# Reading an antibody interface on a molybdopterin synthase sulfur carrier subunit

The most distinctive residue of this site is a phenylalanine on a target loop, flanked by a glutamate and a valine. The target is the molybdopterin synthase sulfur carrier subunit from a Verrucomicrobiota bacterium, and the binder is an antibody Fv with a heavy and a light chain.

Target sequence: MTVRAEFYSRLKEIVGASTLEIALPDKATVSDLIQQLLSEYPKLRDFQNSMLFGIGVEFVEKKHTLRDGNVIAIMPPVQGG

Starting design: VH: EVQLQQSGPELVQPGASVKISCKTSGYPFIELAIHWVKQSHGKSLEWIGGIMIILDRISYKQSFKDKATLTVDKSSSTAYMELNSLTSEDSAVYYCATEPFRYWGQGTLVTVSA VL: DILLTQSPAILSVSPGERVSFSCRASQSVILDLHWFQQRINGSPRLLIEYADELRSGIPSRFSGSGSGTDFTLTINSVESEDIADYYCQQIIQEPFTFGSGTKLEIK

Computed backbone of the complex, before any changes:
């Protein structure tokens, strides 16, 4: 299956793009997506335990199962000011 | 430990509008997604829509796109839902919920008089 | 939209009995199904997340099982405080739909 990752703030700078199309095994989770991204973009490791993930208007956890065509917002932790 | 406090009951005339508030506390407002749920005549629960505050993303169930408007006021940590052109079919209890459905407000009864 | 069918509409049991609530989805929701309790005049209360994960603070007599399209909520030994309506909800896709509910009555 294929999903689209959207990167925000400094994560966009680490990846060098605002979006990426990612191929994943069927029934892959957000955790599987993150592991694949960490292999391609090691600097994301500094955020691996603090990133926020969204699909539509809802936050999703790492155990959430992805579906073909999902658009996942990947955000750094919220910082005041 | 998110707490959600909703505005009080509303008795309104057909054709009017009502704006329900949902004040949050106990967690950073910007990190919330606020959902709204209708419960008609005691039993049915129906998702109306939601707003992810950090990205300012709003989504509605299709049947509510012309009925409900979701907004937030970040300075008061309050989410709002406005219902327009009220009919007797809009009489219900309306809930706000978050995380995503772990914490619920106490509900707001809207009664549209005949 | 994903339709959730709950059965039966009403369960009437004696205290201490084991009771099961059924929820069937019109298409696979994998494990993305939640269970709620709603007492009279109360707000919905989340009991079970992701089919079988008991939420912190919920009594251990509650459990969930199932995957795909068929899901079950079980109360191992019903107590009088369990008198309520019970709803399932899918969270795999918008719109996030709920079942019609099952009312639990204690004889």
């Amino acid at each position: 299956m294929t999903v689209r990752a959207e990167f925000y703030s400094r994560l966009k700078e680490i990846v060098g793009a605002s979006t990426l199309e990612i191929a994943l095994p069927d029934k892959a989770t957000v955790s599987d997506l993150i592991q694949q991204l960490l292999s391609e973009y090691p600097k994301l490791r500094d955020f691996q335990n603090s990133m926020l993930f969204g699909i539509g208007v809802e936050f999703v956890e790492k155990k959430h199962t992805l579906r073909d065509g999902n658009v996942i917002a990947i955000m750094p932790p919220v910082q005041g000011g | 430990e998110v707490q959600l406090q909703q505005s009080g009951p509303e008795l309104v005339q057909p054709g009017a509008s009502v704006k329900i508030s949902c004040k949050t506390s106990g967690y950073p407002f910007i990190e919330l997604a606020i959902h709204w749920v209708k419960q008609s005549h005691g039993k049915s629960l129906e998702w109306i829509g939601g707003i992810m505050i950090i990205l300012d993303r709003i989504s509605y169930k299709q049947s509510f796109k012309d009925k409900a408007t979701l907004t937030v006021d970040k300075s008061s940590s309050t989410a709002y839902m406005e219902l327009n052109s009220l009919t007797s079919e809009d009489s219900a209890v309306y809930y706000c919920a978050t995380e995503p459905f772990r914490y619920w407000g106490q509900g707001t009864l809207v009664t549209v008089s005949a | 939209d994903i339709l959730l069918t709950q059965s039966p509409a009403i369960l009437s049991v004696s205290p201490g009995e084991r009771v099961s609530f059924s929820c069937r989805a019109s298409q696979s929701v994998i494990l993305d199904l939640h269970w709620f309790q709603q007492r009279i005049n109360g707000s919905p209360r989340l009991l079970i997340e992701y089919a079988d994960e008991l939420r912190s603070g919920i009594p251990s007599r509650f459990s969930g099982s199932g995957s795909g399209t068929d899901f079950t909520l079980t109360i191992n030994s019903v107590e009088s405080e369990d008198i309520a309506d019970y709803y399932c909800q899918q969270i795999i896709q918008e719109p996030f739909t709920f079942g019609s509910g099952t009312k639990l009555e204690i004889k």

That phenylalanine is F59, between E58 and V60. Residues marked heavy or light belong to the binder, numbered sequentially along each chain; all others belong to the target. The structures and binding effects here are all computed estimates, which only experiments could confirm. Each variant changes the working design, meaning the best one so far.

## Around the V57, E58 and F59 loop

Problem: What happens when two hydrophobic residues change shape together, heavy A33V in CDR-H1 and heavy M52I in CDR-H2?

Solution: The variant ranks far worse, so the working design stays as it is. Heavy A33 sits against F59, and heavy M52 spans V57, E58 and F59. With both swaps, the model no longer settles on a reliable binding arrangement, so there are no new contacts to compare. Isoleucine is shorter and less flexible than methionine, which may spoil the fit, but the two swaps cannot be separated.

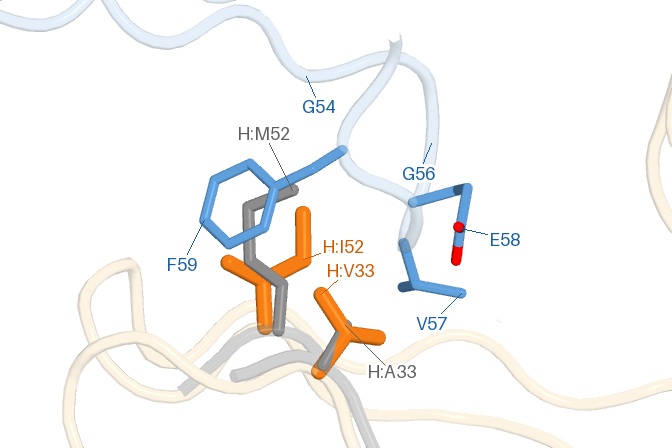
Heavy M52I and heavy A33V near G54, G56, V57, E58 and F59, with the old side chains gray, the new ones orange and the target's residues blue. Throughout, dashed lines are the polar contacts of just the one model drawn; some don't hold up in repeat predictions, and the text doesn't count them.

Problem: Does an aromatic ring do better at the same CDR-H2 position, with heavy M52F plus light Q93E in CDR-L3?

Solution: Predicted binding is far weaker, and neither swap is kept. Heavy M52 covers V57, E58 and F59, while light Q93 hydrogen-bonds to R67. Again the variant yields no trustworthy placement. A rigid ring may not fit where a flexible methionine does. An acid facing R67 looks reasonable on charge alone, so light Q93E offers no obvious explanation.

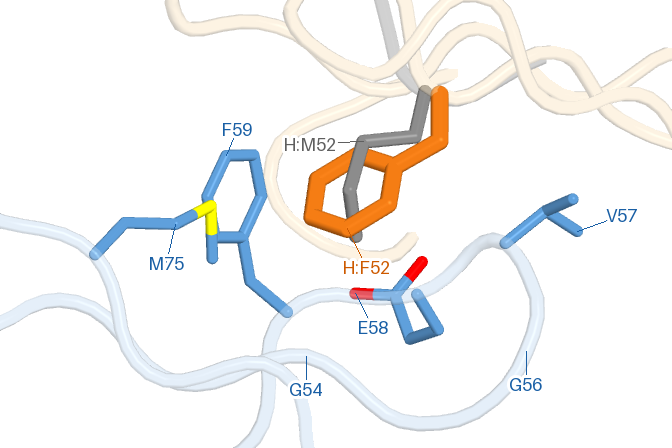
Heavy M52F near G54, G56, V57, E58, F59 and M75.

## From R67 across to V57

Problem: What if an acid is removed in CDR-H3 and another added in CDR-L3, with heavy E99Q plus light I92D?

Solution: This variant ranks better, and both swaps carry forward. Heavy E99 has no lasting contact with the target, whereas heavy Q99 rests against F59. Light I92 lies along R67, and light D92 forms a salt bridge with it. The backbone of light S28 also gains a hydrogen bond to R67, while light Q93 loses its own. The opposite charge at light 92 plausibly helps, though the gain belongs to the pair.

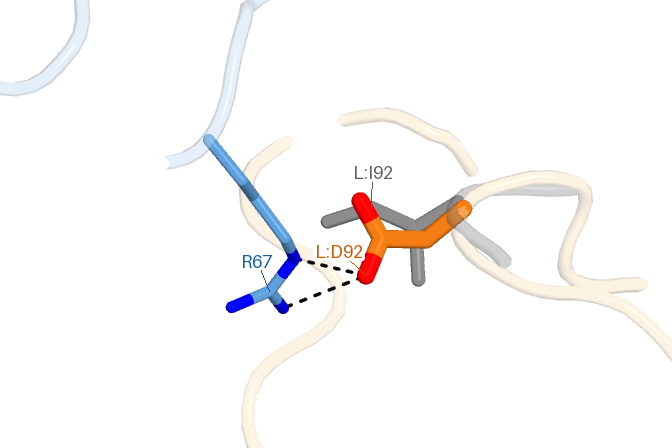
Light I92D beside R67.

Problem: Can an uncharged amide stand in for that new aspartate, with light D92Q tried alongside heavy I30N in CDR-H1?

Solution: The variant ranks worse, and the working design keeps light D92 and heavy I30. Light Q92 still touches R67 and hydrogen-bonds to it, but the salt bridge is gone, and light I30 loses its contact with R67. Heavy N30 stays against V78, as the isoleucine did. Losing the charge pair is a likely cost, although the polar residue facing V78 could also contribute.

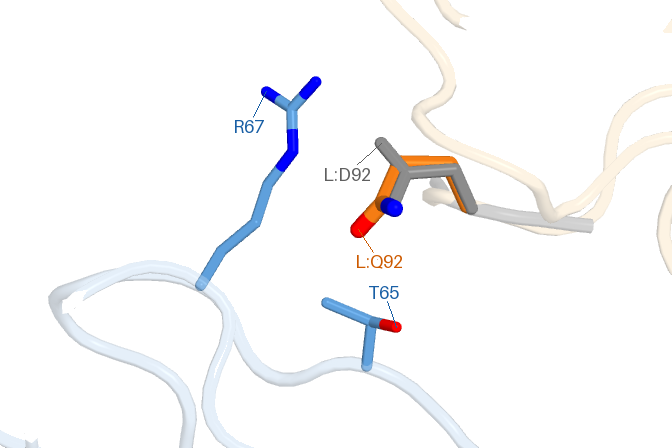
Light D92Q near T65 and R67.

Problem: How much do heavy L32I in CDR-H1 and heavy S59R in CDR-H2 matter?

Solution: Hardly at all: the variant ranks about level, and neither swap is adopted. Heavy 32 makes only a slight contact with F59 as either residue, and heavy 59 lies against V57 as serine or arginine. Such similar contacts fit the unchanged ranking.

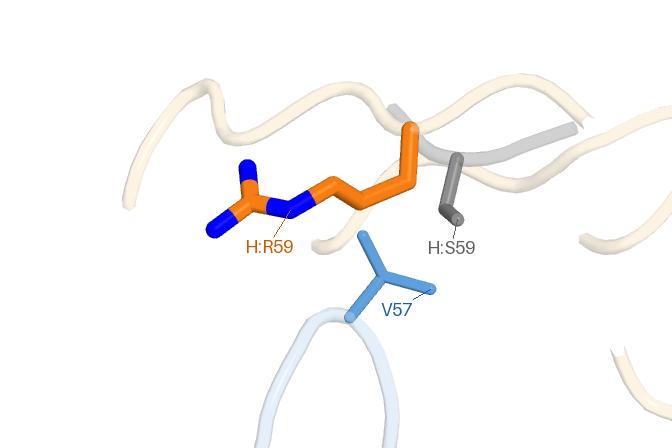
Heavy S59R beside V57.

## From M75 and V78 to E6

Problem: What follows from breaking up a greasy pair in CDR-H2, with heavy I54P plus heavy L55E?

Solution: The variant ranks far worse and is set aside. Heavy I54 nestles against F59, M75 and V78, and heavy L55 against Y8 and M75. After the swaps no dependable arrangement emerges. Placing a charged glutamate where leucine meets M75 is a plausible cause, but the proline may share the blame.

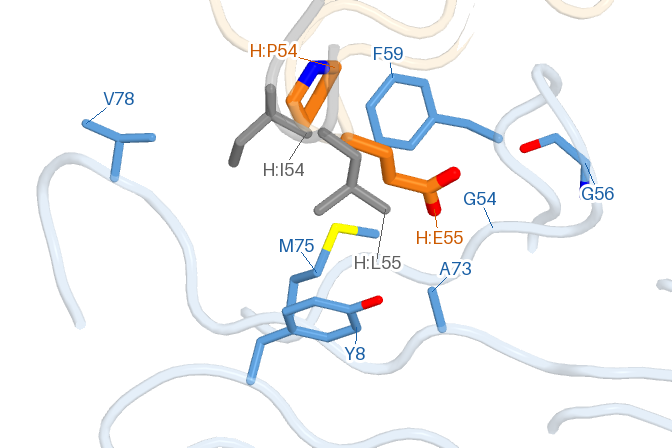
Heavy I54P and heavy L55E, laid onto the earlier design's pose, near Y8, G54, G56, F59, A73, M75 and V78.

Problem: At the tip of CDR-H3, what does a polar side chain do in place of proline, with heavy P100Q alone?

Solution: It is expected to enhance affinity, and the swap carries forward. Heavy P100 only grazes E58. Heavy Q100 forms a hydrogen bond to E58 through its own backbone, and its side chain forms another to the backbone of F59. Glutamine's ability to hydrogen-bond through its side chain probably helps. One feature looks less welcome: heavy R102 now sits near the like-charged K63.

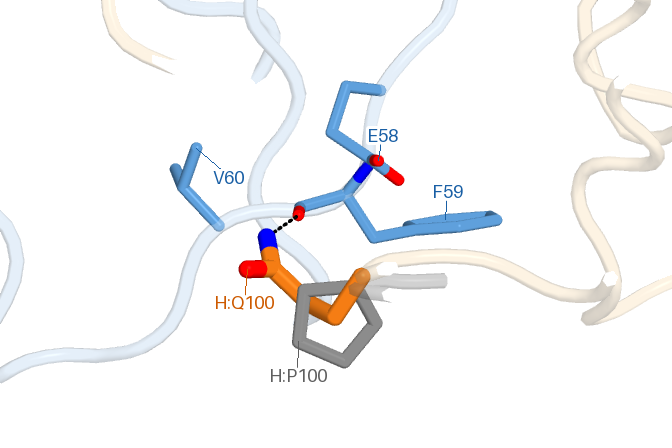
Heavy P100Q near E58, F59 and V60.

Problem: Does phenylalanine at heavy 52 fare differently when heavy R57, also in CDR-H2, becomes glutamine, giving heavy M52F plus heavy R57Q?

Solution: Predicted binding is far weaker, and the working design is unchanged. This time the variant can be placed, and heavy F52 even adds contacts with G54 and M75 to those with V57, E58 and F59. Heavy R57, however, gives up a salt bridge with E6 and hydrogen bonds to Y8 and the backbone of G56; heavy Q57 makes only slight contact with G56 and V57. Heavy E31 also leaves L52. The lost positive charge opposite E6 is a likely factor, but the ring may matter too.

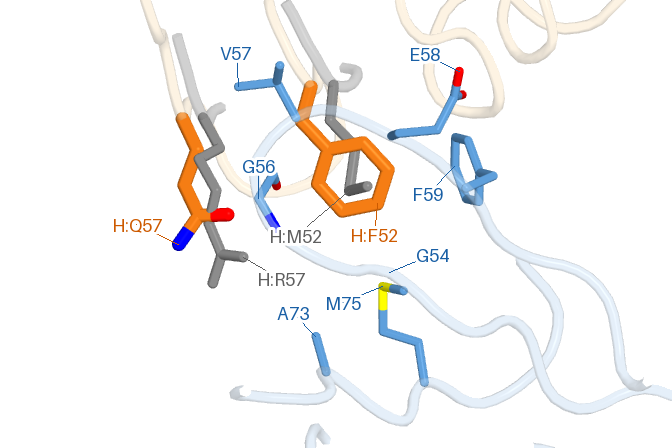
Heavy M52F and heavy R57Q near G54, G56, V57, E58, F59, A73 and M75.

Problem: Can CDR-H1 take a proline in place of its glutamate, heavy E31P?

Solution: The variant ranks worse, so heavy E31 stays. The glutamate rests against L52, while the proline finds no lasting partner. Heavy L32 gains contact with F59, but light E49 loses its salt bridge with K63. The crowding of heavy R102 and K63 also disappears, which does not rescue the ranking. The smaller side chain's lost contact with L52 may explain part of the drop.

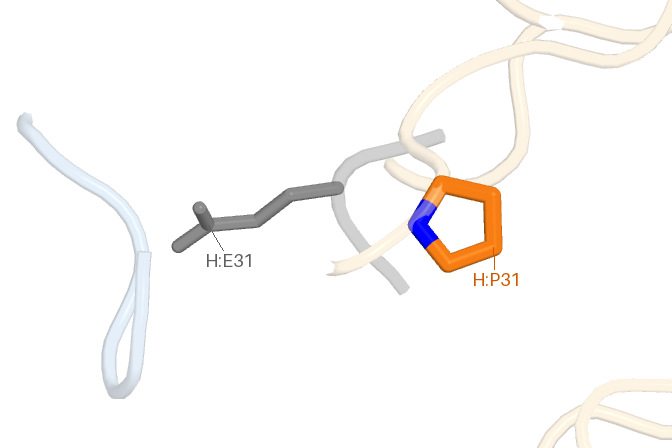
Heavy E31P, with the old binder laid onto the new pose; no target residue is close enough to be drawn.

Problem: Is the arginine at heavy 57 itself needed, or will another basic residue do, in heavy R57K plus light S28G in CDR-L1?

Solution: The predictions show no real change, and the working design stays. Heavy K57 has only slight contacts with E6, Y8, G56, V57 and A73, without the arginine's salt bridge and hydrogen bonds. Light G28 keeps the hydrogen bond to R67, which comes from the backbone. Lysine's retained positive charge may soften the loss.

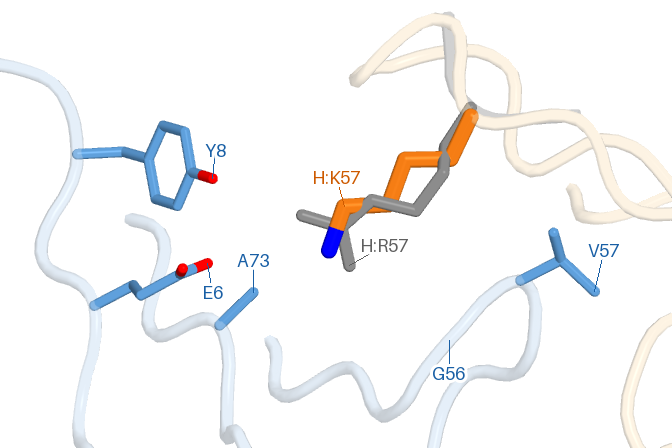
Heavy R57K near E6, Y8, G56, V57 and A73.

## From T65 and K63 to M75 and E58

Problem: What does a small polar residue do in CDR-L1, with light I30S alone?

Solution: Affinity is expected to stay about the same, and the swap is not taken up. Light I30 touches T65 and R67; light S30 keeps only T65. Light Y50 gains contacts with E61 and H64, while light E49 loses its salt bridge with K63, and heavy R102 no longer crowds K63. These gains and losses may roughly cancel.

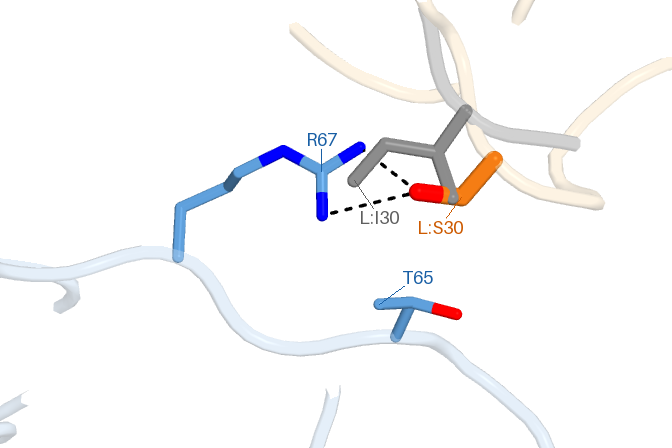
Light I30S near T65 and R67.

Problem: Are two light-chain acids essential, judging by light E53V in CDR-L2 plus light E94D in CDR-L3?

Solution: Not on this evidence: the variant ranks about level, and the working design keeps both glutamates. Light E53 has a salt bridge with K63, which light V53 only brushes. Light E94's side chain hydrogen-bonds to the backbone of V57, and the shorter light D94 makes just a slight contact there. Heavy R102 also moves out of K63's way. The contacts do not fully explain why these losses cost so little.

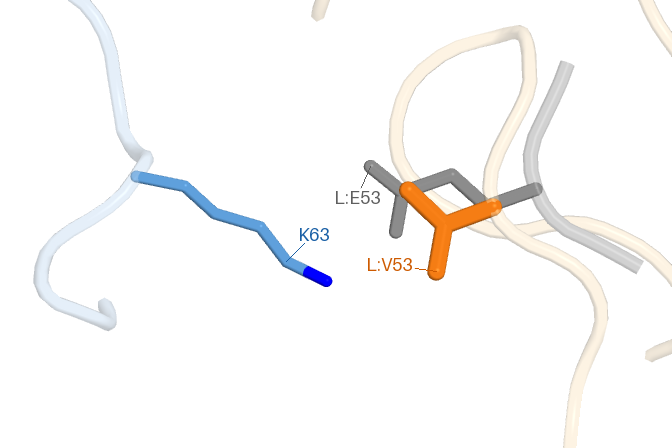
Light E53V beside K63.

Problem: Can CDR-H2 accept a smaller, more polar residue, with heavy I54T plus heavy F101Y in CDR-H3?

Solution: The ranking barely moves, and neither swap is kept. Heavy T54 holds on to M75 but loses F59 and V78, while heavy 101 only skims E58 either way. Light Y50 gains E61 and H64, light E94 loses its hydrogen bond to V57, and the crowding at K63 eases. Offsetting changes are possible, but the contacts do not settle it.

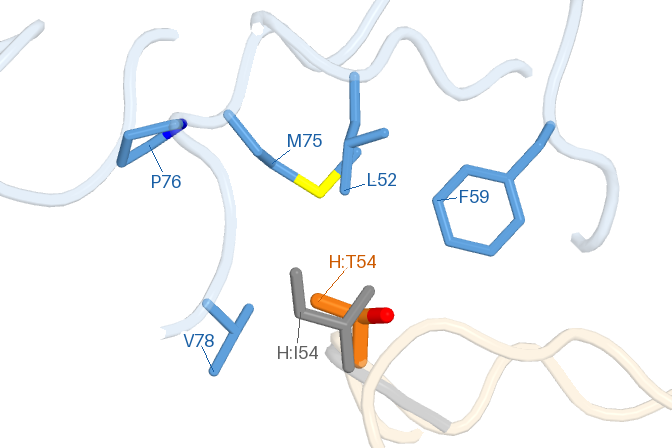
Heavy I54T near L52, F59, M75, P76 and V78.

Problem: Does a larger hydrophobic residue help beside Y8 and M75, with heavy L55F plus light I30P?

Solution: The variant ranks worse, and the working design stands. Heavy F55 keeps Y8 and M75 and adds F59 and A73; heavy H35, W47 and M52 gain contacts too. Light P30 keeps T65 but loses R67, and light E49 loses its salt bridge with K63. More contacts do not bring a better ranking here. The bulkier ring may fit poorly, though the contacts leave this open.

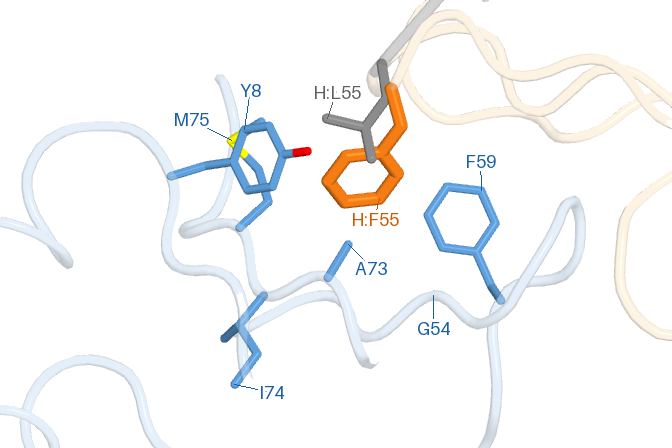
Heavy L55F near Y8, G54, F59, A73, I74 and M75.

Problem: What can two light-chain residues without lasting target contacts contribute, through light L31N in CDR-L1 plus light I91M in CDR-L3?

Solution: The variant ranks better, and both swaps join the working design. Light N31 makes only a slight contact with T65, but light M91 now lies against E58, and light Y50 gains a hydrogen bond to H64. Methionine's longer side chain may help it reach E58, though the pair shares the credit.

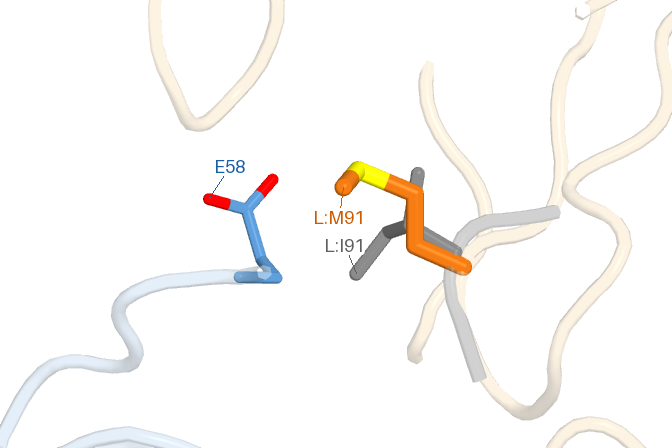
Light I91M beside E58.

This last variant is the best overall. It carries heavy E99Q and P100Q with light L31N, I91M and I92D, and ranks far better than the starting design.

Final design: VH: EVQLQQSGPELVQPGASVKISCKTSGYPFIELAIHWVKQSHGKSLEWIGGIMIILDRISYKQSFKDKATLTVDKSSSTAYMELNSLTSEDSAVYYCATQQFRYWGQGTLVTVSA VL: DILLTQSPAILSVSPGERVSFSCRASQSVINDLHWFQQRINGSPRLLIEYADELRSGIPSRFSGSGSGTDFTLTINSVESEDIADYYCQQMDQEPFTFGSGTKLEIK

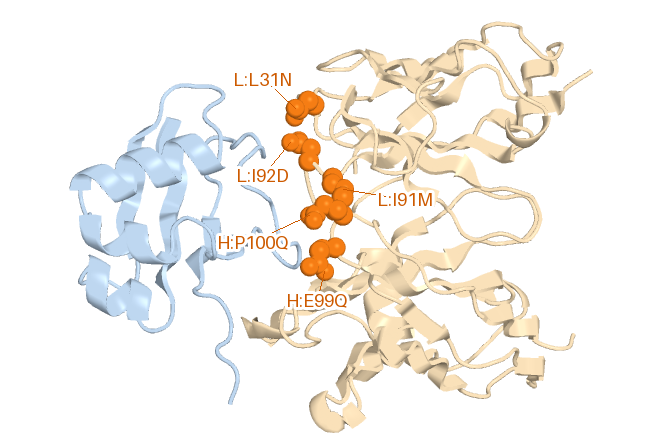
The whole final complex, with the target pale blue, the binder pale orange and the side chains that differ from the start shown as orange spheres.

## What this target wants from a binder

The predictions favor a flexible methionine at heavy 52, over V57, E58 and F59. Isoleucine and phenylalanine both accompany large losses, though always alongside a second swap. Beside it, heavy 54 and 55 supply hydrophobic contact with F59, M75, V78 and Y8. Threonine at 54 seems tolerable, but proline at 54 with glutamate at 55 is best avoided, and phenylalanine at 55 shows no benefit.

Facing E6, heavy 57 appears to want a positive charge: lysine holds level, while glutamine appears in a much weaker variant that also changes heavy 52. Heavy 31 favors glutamate over proline, and heavy 100 favors glutamine, which can hydrogen-bond around E58 and F59.

On the light chain, position 92 suits an acid facing R67, with the caution that every test there included another swap. Methionine at 91, beside E58, is favored together with asparagine at 31. Light 30 tolerates serine, and the joint change at light 53 and 94 suggests some freedom there too.

Above all, the predictions favor matching charge and shape over simply adding contacts.